# Interface replacements in a minibinder against NAD(P)H-dependent oxidoreductase subunit E

The binder covered a surface of NAD(P)H-dependent oxidoreductase subunit E, from Actinomycetota, where a largely hydrophobic helical patch adjoins loops and strands bearing acidic side chains.

Target sequence: MHDRRAGRGPDRDRRLAGHGDGGGGPVNLDAIAAIATEYPERQSAILPALRLAQEEHGGWLPPEAIREVADALDLAPAQVEAVASFYDMLHLAPVGKHMVEVCTNLSCALVGAQQVLQAFEEQLGVAPGETSEDGRFTLRAIECAGGCGRAVVVVVDERYREPVRPEDVPGIVEELKRGD

Starting 93-residue minibinder: PPRFDDWERRMARKIYDRLLALYDRIIYDDDDDDLEEQFRIWYSFLLFLGRRGGISSEELREARRIIRRNRLSRSDFNRLYDALDSFRYYIFR

Binder helix 1 ran from the target strand carrying Tyr160 across target Met89, Asp88 and Tyr87, while helix 2 covered the region around target Leu47. All structures and all effects on binding described here were computed, not measured. Each mutant was made from and compared with the parent, the best design at that point. Replacements always refer to the binder.

## The acidic edge and neighboring hydrophobic patch

With Arg10Glu + Phe45Val + Arg68Lys, predicted binding weakened sharply. Binder Arg10 had formed salt bridges with target Asp88 and Glu101, which glutamate lost and would probably repel. The smaller Val45 still reached target Leu47 but not Pro48, while Lys68 settled against target Pro40.

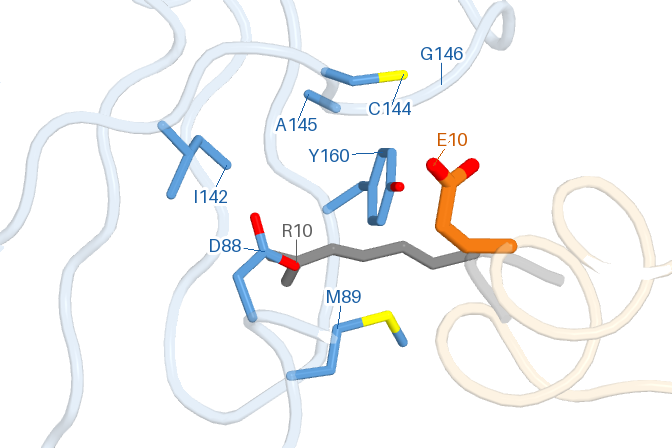
Arg10Glu near target Asp88, Met89 and Ala145, with the old side chain gray, the new one orange and target residues blue. Here and below, any dashes link polar atoms that lie close in one sampled model; the text counts only contacts that most of the models share.

Met11Ser + Arg18Leu + Ile41Met was predicted to be affinity-reducing. Binder Ser11 hydrogen-bonded to target Tyr87 but gave up methionine's contacts with Leu47 and Met89, suggesting a poor exchange for nonpolar coverage. Leu18 stayed against target Phe86, and Met41 traded target Gln43 and Ser44 for Val83.

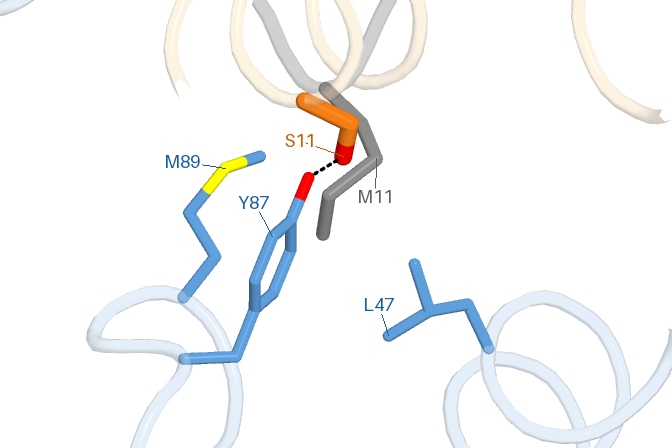
Met11Ser beside target Leu47, Tyr87 and Met89.

The next mutant carried Arg13Pro + Ile91Ser. Relative to the parent, its computed affinity was greatly lowered, and it could not be placed reliably on the target. Both original residues had only grazed target Gly146, so the cause may have been structural, such as proline disrupting helix 1.

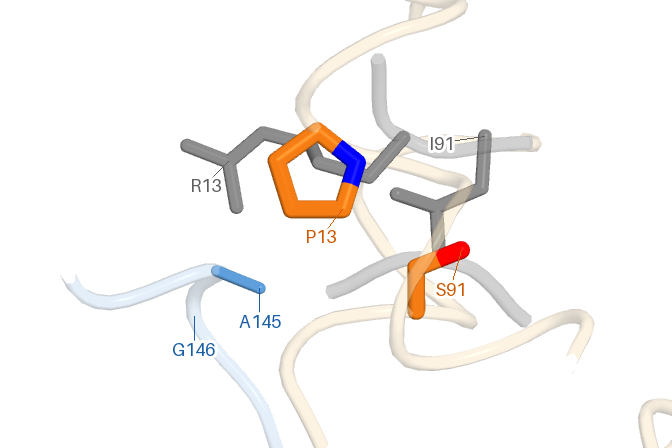
Arg13Pro + Ile91Ser laid onto the parent's pose, near target Ala145 and Gly146.

For the binder carrying Asp6Gln + Lys14Arg, modelled association was strongly disfavored. Gln6 kept the hydrogen bond to the backbone of target Tyr160 but no longer rested against Arg159 and Tyr160. Arg14 preserved the salt bridge to target Asp88 and lost contact with Met89. Keeping the polar links was apparently not enough.

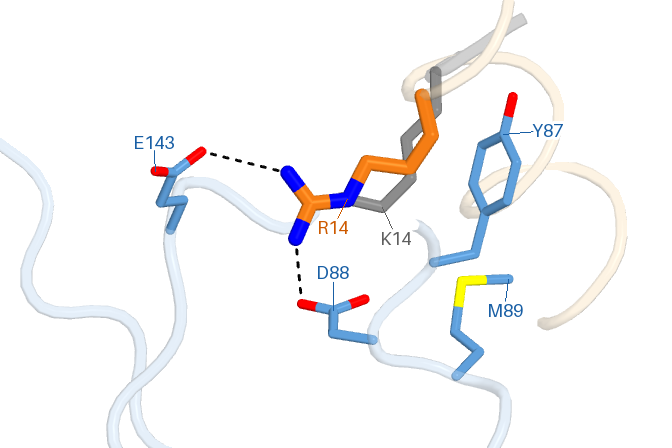
Lys14Arg beside target Tyr87, Asp88 and Met89.

Predicted binding by the Ile41Glu + Gly50Ala mutant trailed that of the parent. Binder Ile41 had lain against target Gln43, with a backbone hydrogen bond to target Ser44. Glutamate made only marginal contact, perhaps because target Glu41 carried the same charge nearby. Binder position 50 had no stable target contact in either form.

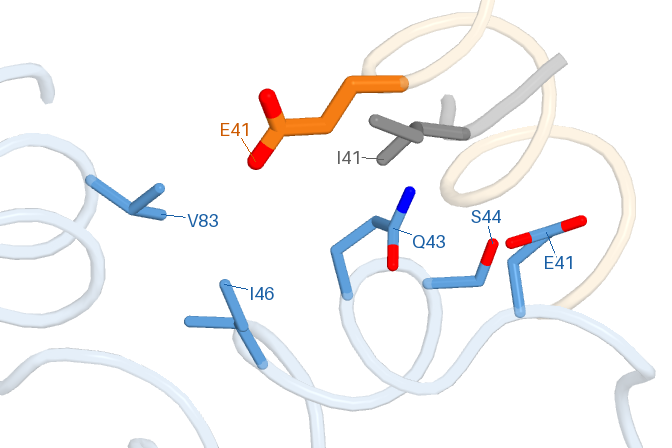
Ile41Glu near target Glu41, Gln43 and Ser44.

## The strands and loops beneath helix 1

With Arg10Met + Arg13Tyr, computed binding weakened. Met10 found contacts along target Val155 and Glu158, and Tyr13 lay against target Cys144 and Gly146. These additions apparently did not repay the loss of arginine's salt bridges to target Asp88 and Glu101.

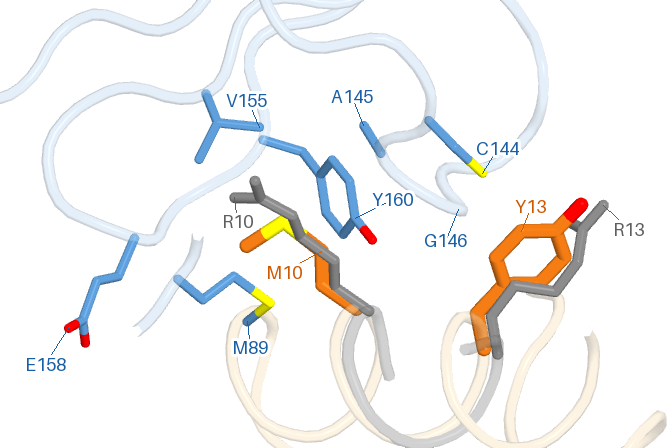
Arg10Met + Arg13Tyr among target Met89, Cys144, Gly146 and Tyr160.

Asp6Tyr + Arg18Phe was strongly affinity-reducing in the prediction. Tyr6 spread over target Met89, Ala145 and the strands and hydrogen-bonded to Glu101, but lost aspartate's bond to the Tyr160 backbone. Phe18 did not maintain arginine's contact with target Phe86. A broader footprint at one position thus did not ensure a better design.

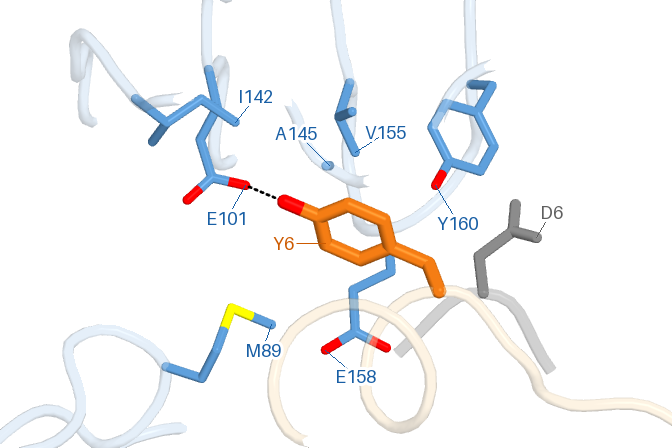
Asp6Tyr among target Met89, Glu101, Val155 and Tyr160.

Another mutant combined Asp6Tyr + Met11Glu + Arg13Ala. Its expected affinity was lower than the parent's. Tyr6 again bonded to target Glu101, Ala13 met target Cys144, and Glu11 brought a charge beside target Leu47 while losing Met89. The binder shifted, and the salt bridges from its Glu8 to target Arg51 and its Lys14 to target Asp88 disappeared.

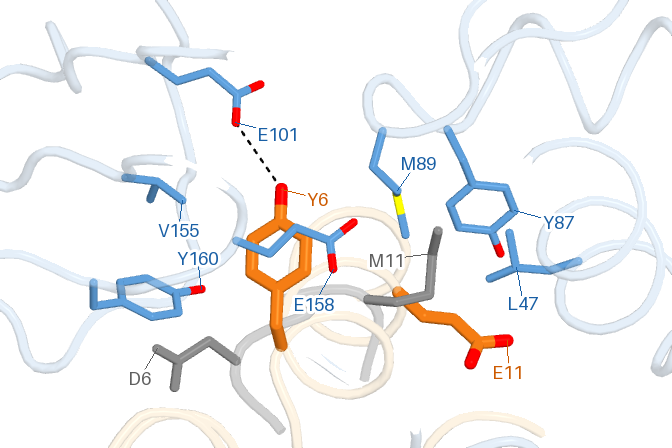
Asp6Tyr + Met11Glu near target Leu47, Tyr87, Glu101 and Tyr160.

## The helical patch and its borders

For the binder carrying Arg18Lys + Arg40Lys + Ser44Ala, predicted association was disfavored. Lys18 only brushed target Phe86, possibly because it lacked arginine's flat guanidinium group. Lys40 lost faint contacts with target Glu41 and Ser44, and binder position 44 remained peripheral.

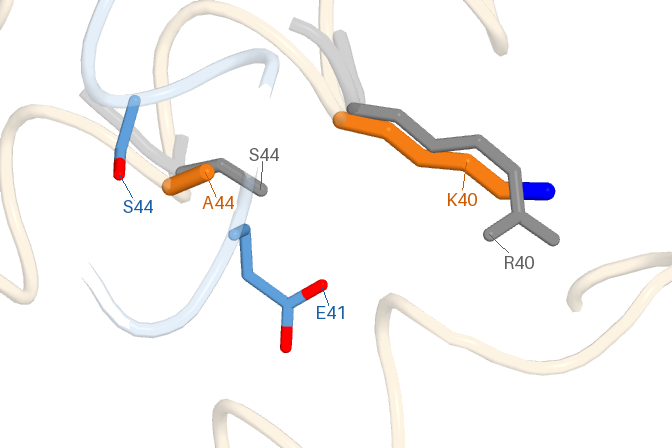
Ser44Ala + Arg40Lys near target Glu41 and Ser44, with the parent laid onto the new pose.

Modelled binding by the Ile41Lys + Phe48Tyr mutant fell short of the parent's. Tyr48 covered target Tyr39 and Pro48 as phenylalanine had. Lys41 was the likelier liability, since it let go of target Gln43 and Ser44. Binder Ile15 and Trp42 also lost contact with target Leu47.

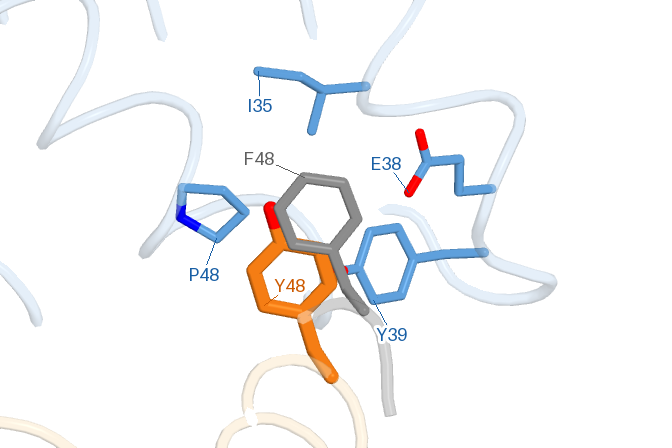
Phe48Tyr beside target Ile35, Tyr39 and Pro48.

With Asp6Tyr + Lys14Trp + Ile41Phe, predicted binding weakened greatly. Tyr6 again exchanged the hydrogen bond to target Tyr160 for one to Glu101. Trp14 lay against target Phe86 and Tyr87 but could not form the Asp88 salt bridge. Phe41 reached target Gln43 and Val83, the binder shifted, and its Trp42 left target Leu47 and Val83.

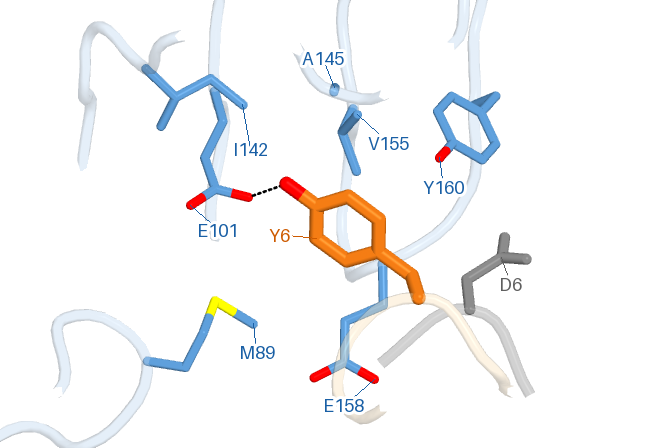
Asp6Tyr near target Glu101, Val155, Glu158 and Tyr160.

Trp7Tyr + Ile41His + Phe45Ile was computed to be strongly affinity-reducing, and no dependable binding arrangement emerged. In the parent, Trp7 had spanned target Arg51, Met89 and Glu158, Ile41 had met target Gln43, and Phe45 had covered target Leu47 and Pro48. Shrinking both aromatic residues may have undermined both helices' hold.

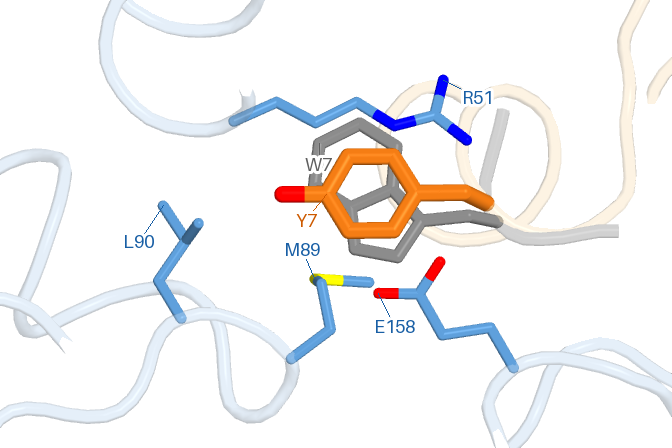
Trp7Tyr near target Arg51, Met89, Leu90 and Glu158.

The following mutant carried Asp5Glu + Arg18Lys. Its predicted affinity was greatly lowered, and its position on the target was uncertain. Binder Asp5 had paired with target Arg51, and binder Arg18 had rested on target Phe86. Both replacements conserved charge, and the contacts did not explain so large an effect.

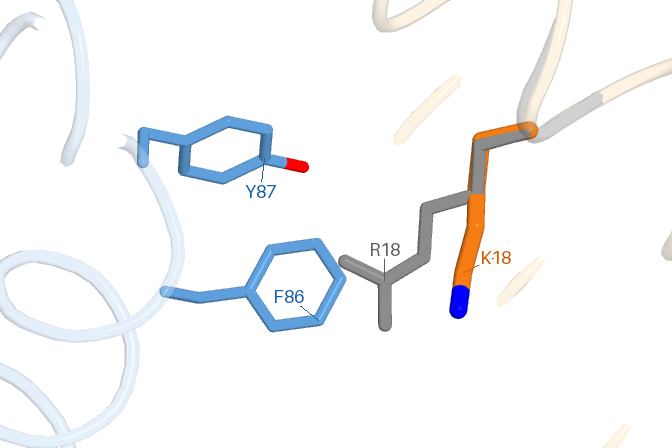
Arg18Lys laid onto the parent's pose, beside target Phe86 and Tyr87.

For the binder carrying Arg18Tyr + Trp42His + Phe48Tyr, modelled association was favored over the parent. Tyr18 kept contact with target Phe86. His42 gave up tryptophan's contacts with target Leu47 and Val83, sitting against Phe86 and Tyr87 and hydrogen-bonding to the latter. Tyr48 added target Ile35 and a backbone hydrogen bond with Tyr39. Elsewhere, binder Arg9 bonded to the backbone of target Gly146, while binder Arg10 lost its bridge to target Asp88.

A smaller, polar ring may have suited the hydroxyl-bearing target Tyr87, but no replacement was isolated. All three were carried forward in the new parent.

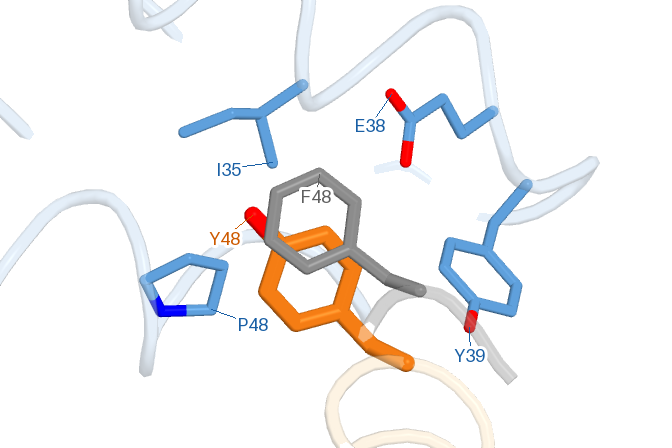
Phe48Tyr among target Ile35, Glu38, Tyr39 and Pro48.

## The Gly146 loop and the surface around Tyr87

Predicted binding by the Arg13His + Ile41Leu mutant surpassed that of the parent. Where arginine had only skimmed the loop, His13 rested on target Gly146 and hydrogen-bonded to its backbone, which glycine leaves accessible. Leu41 preserved the contact with target Gln43, while binder Arg51 lost a salt bridge to target Glu38. The loop contact was a plausible source of the gain, though the replacements were not separated. This mutant became the parent.

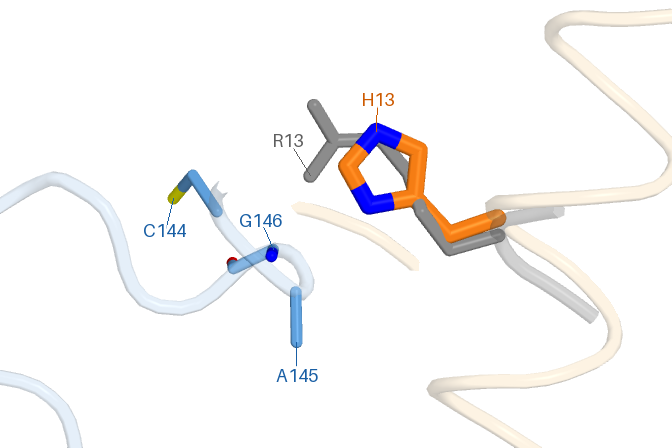
Arg13His beside target Cys144, Ala145 and Gly146.

With Lys14Leu + Ser44Ala + Phe45Val, computed binding weakened sharply. Binder Phe45 had spanned target Ser44, Ile46, Leu47, Val83 and Tyr87, whereas valine reached only Leu47. Leu14 lost the salt bridge to target Asp88. Binder Arg10 regained its own bridge to that residue and Ala44 made a backbone hydrogen bond with target Ser44, evidently without compensating.

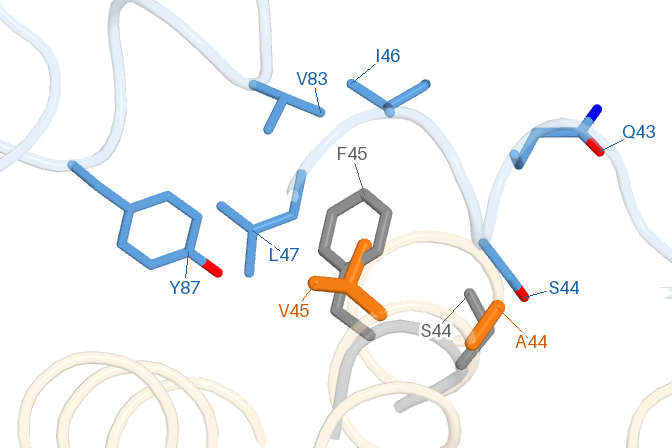
Phe45Val + Ser44Ala near target Ser44, Ile46, Leu47, Val83 and Tyr87.

Ile15Ala + Ser44Ala was predicted to be affinity-reducing. Ala15 still touched target Tyr87, but Ala44 had little contact with target Ser44. Binder Lys14 exchanged target Asp88 and Met89 for Phe86, while binder Arg10 paired with Asp88, so part of the cost may have been indirect.

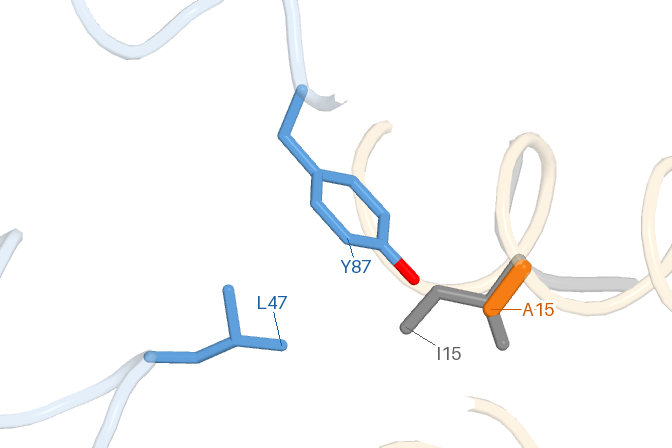
Ile15Ala beside target Leu47 and Tyr87.

A further mutant combined Lys14Arg + Tyr18Leu + Phe45Asp. Relative to the parent, its expected affinity was greatly lowered. Arg14 lost the bridge to target Asp88, and Leu18 lost target Phe86. Asp45 hydrogen-bonded to target Tyr87 but surrendered most of the ring's contacts and placed a charge against Leu47, probably at a desolvation cost.

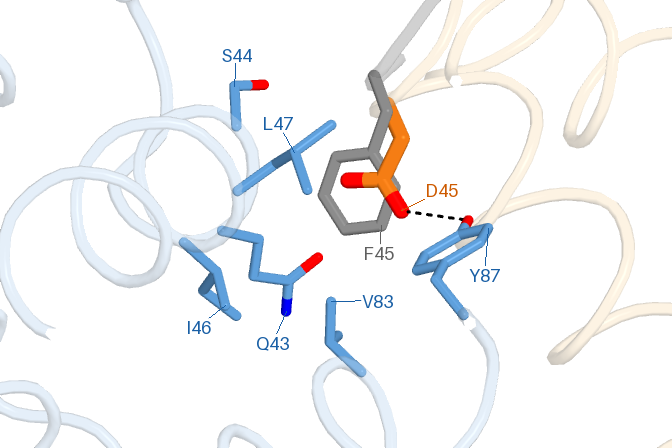
Phe45Asp among target Ile46, Leu47, Val83 and Tyr87.

## The interface as a whole

The best design carried Arg13His + Arg18Tyr + Ile41Leu + Trp42His + Phe48Tyr, and its predicted binding was far better than that of the starting design.

Final sequence: PPRFDDWERRMAHKIYDYLLALYDRIIYDDDDDDLEEQFRLHYSFLLYLGRRGGISSEELREARRIIRRNRLSRSDFNRLYDALDSFRYYIFR

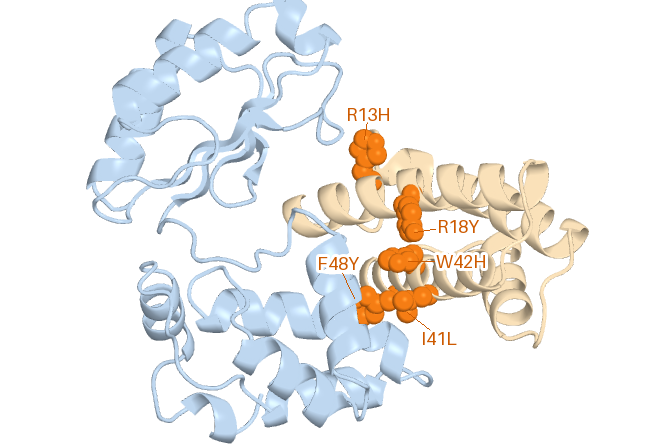
The final complex, with the target pale blue, the binder pale orange and side chains that differ from the start as orange spheres.

Because every mutant combined replacements, preferences at single positions remained inferences. The predictions favored a hydrophobic center of binder Trp7, Met11, Ile15 and Phe45 over target Leu47, Tyr87 and Met89. Around it they favored complementary charges: binder Asp5 and Glu8 for target Arg51, binder Arg10 for target Glu101, and binder Lys14 for target Asp88. Binder Asp6, Arg9 and His13 supplied hydrogen bonds to the target backbone at Tyr160 and Gly146.

Along the helical patch, the predictions favored leucine or isoleucine at binder position 41, together with polar rings: binder Tyr18 and His42 against target Phe86, the histidine also bonding to Tyr87, and binder Tyr48 against target Tyr39 and Pro48. They disfavored binders with smaller or charged residues at positions 11 and 45, a charge at 41, proline in helix 1, glutamine or tyrosine at 6, or loss of the positive charge at 10 or 14. Even mutants that conserved charge at 5, 14 or 18 were predicted to bind less well.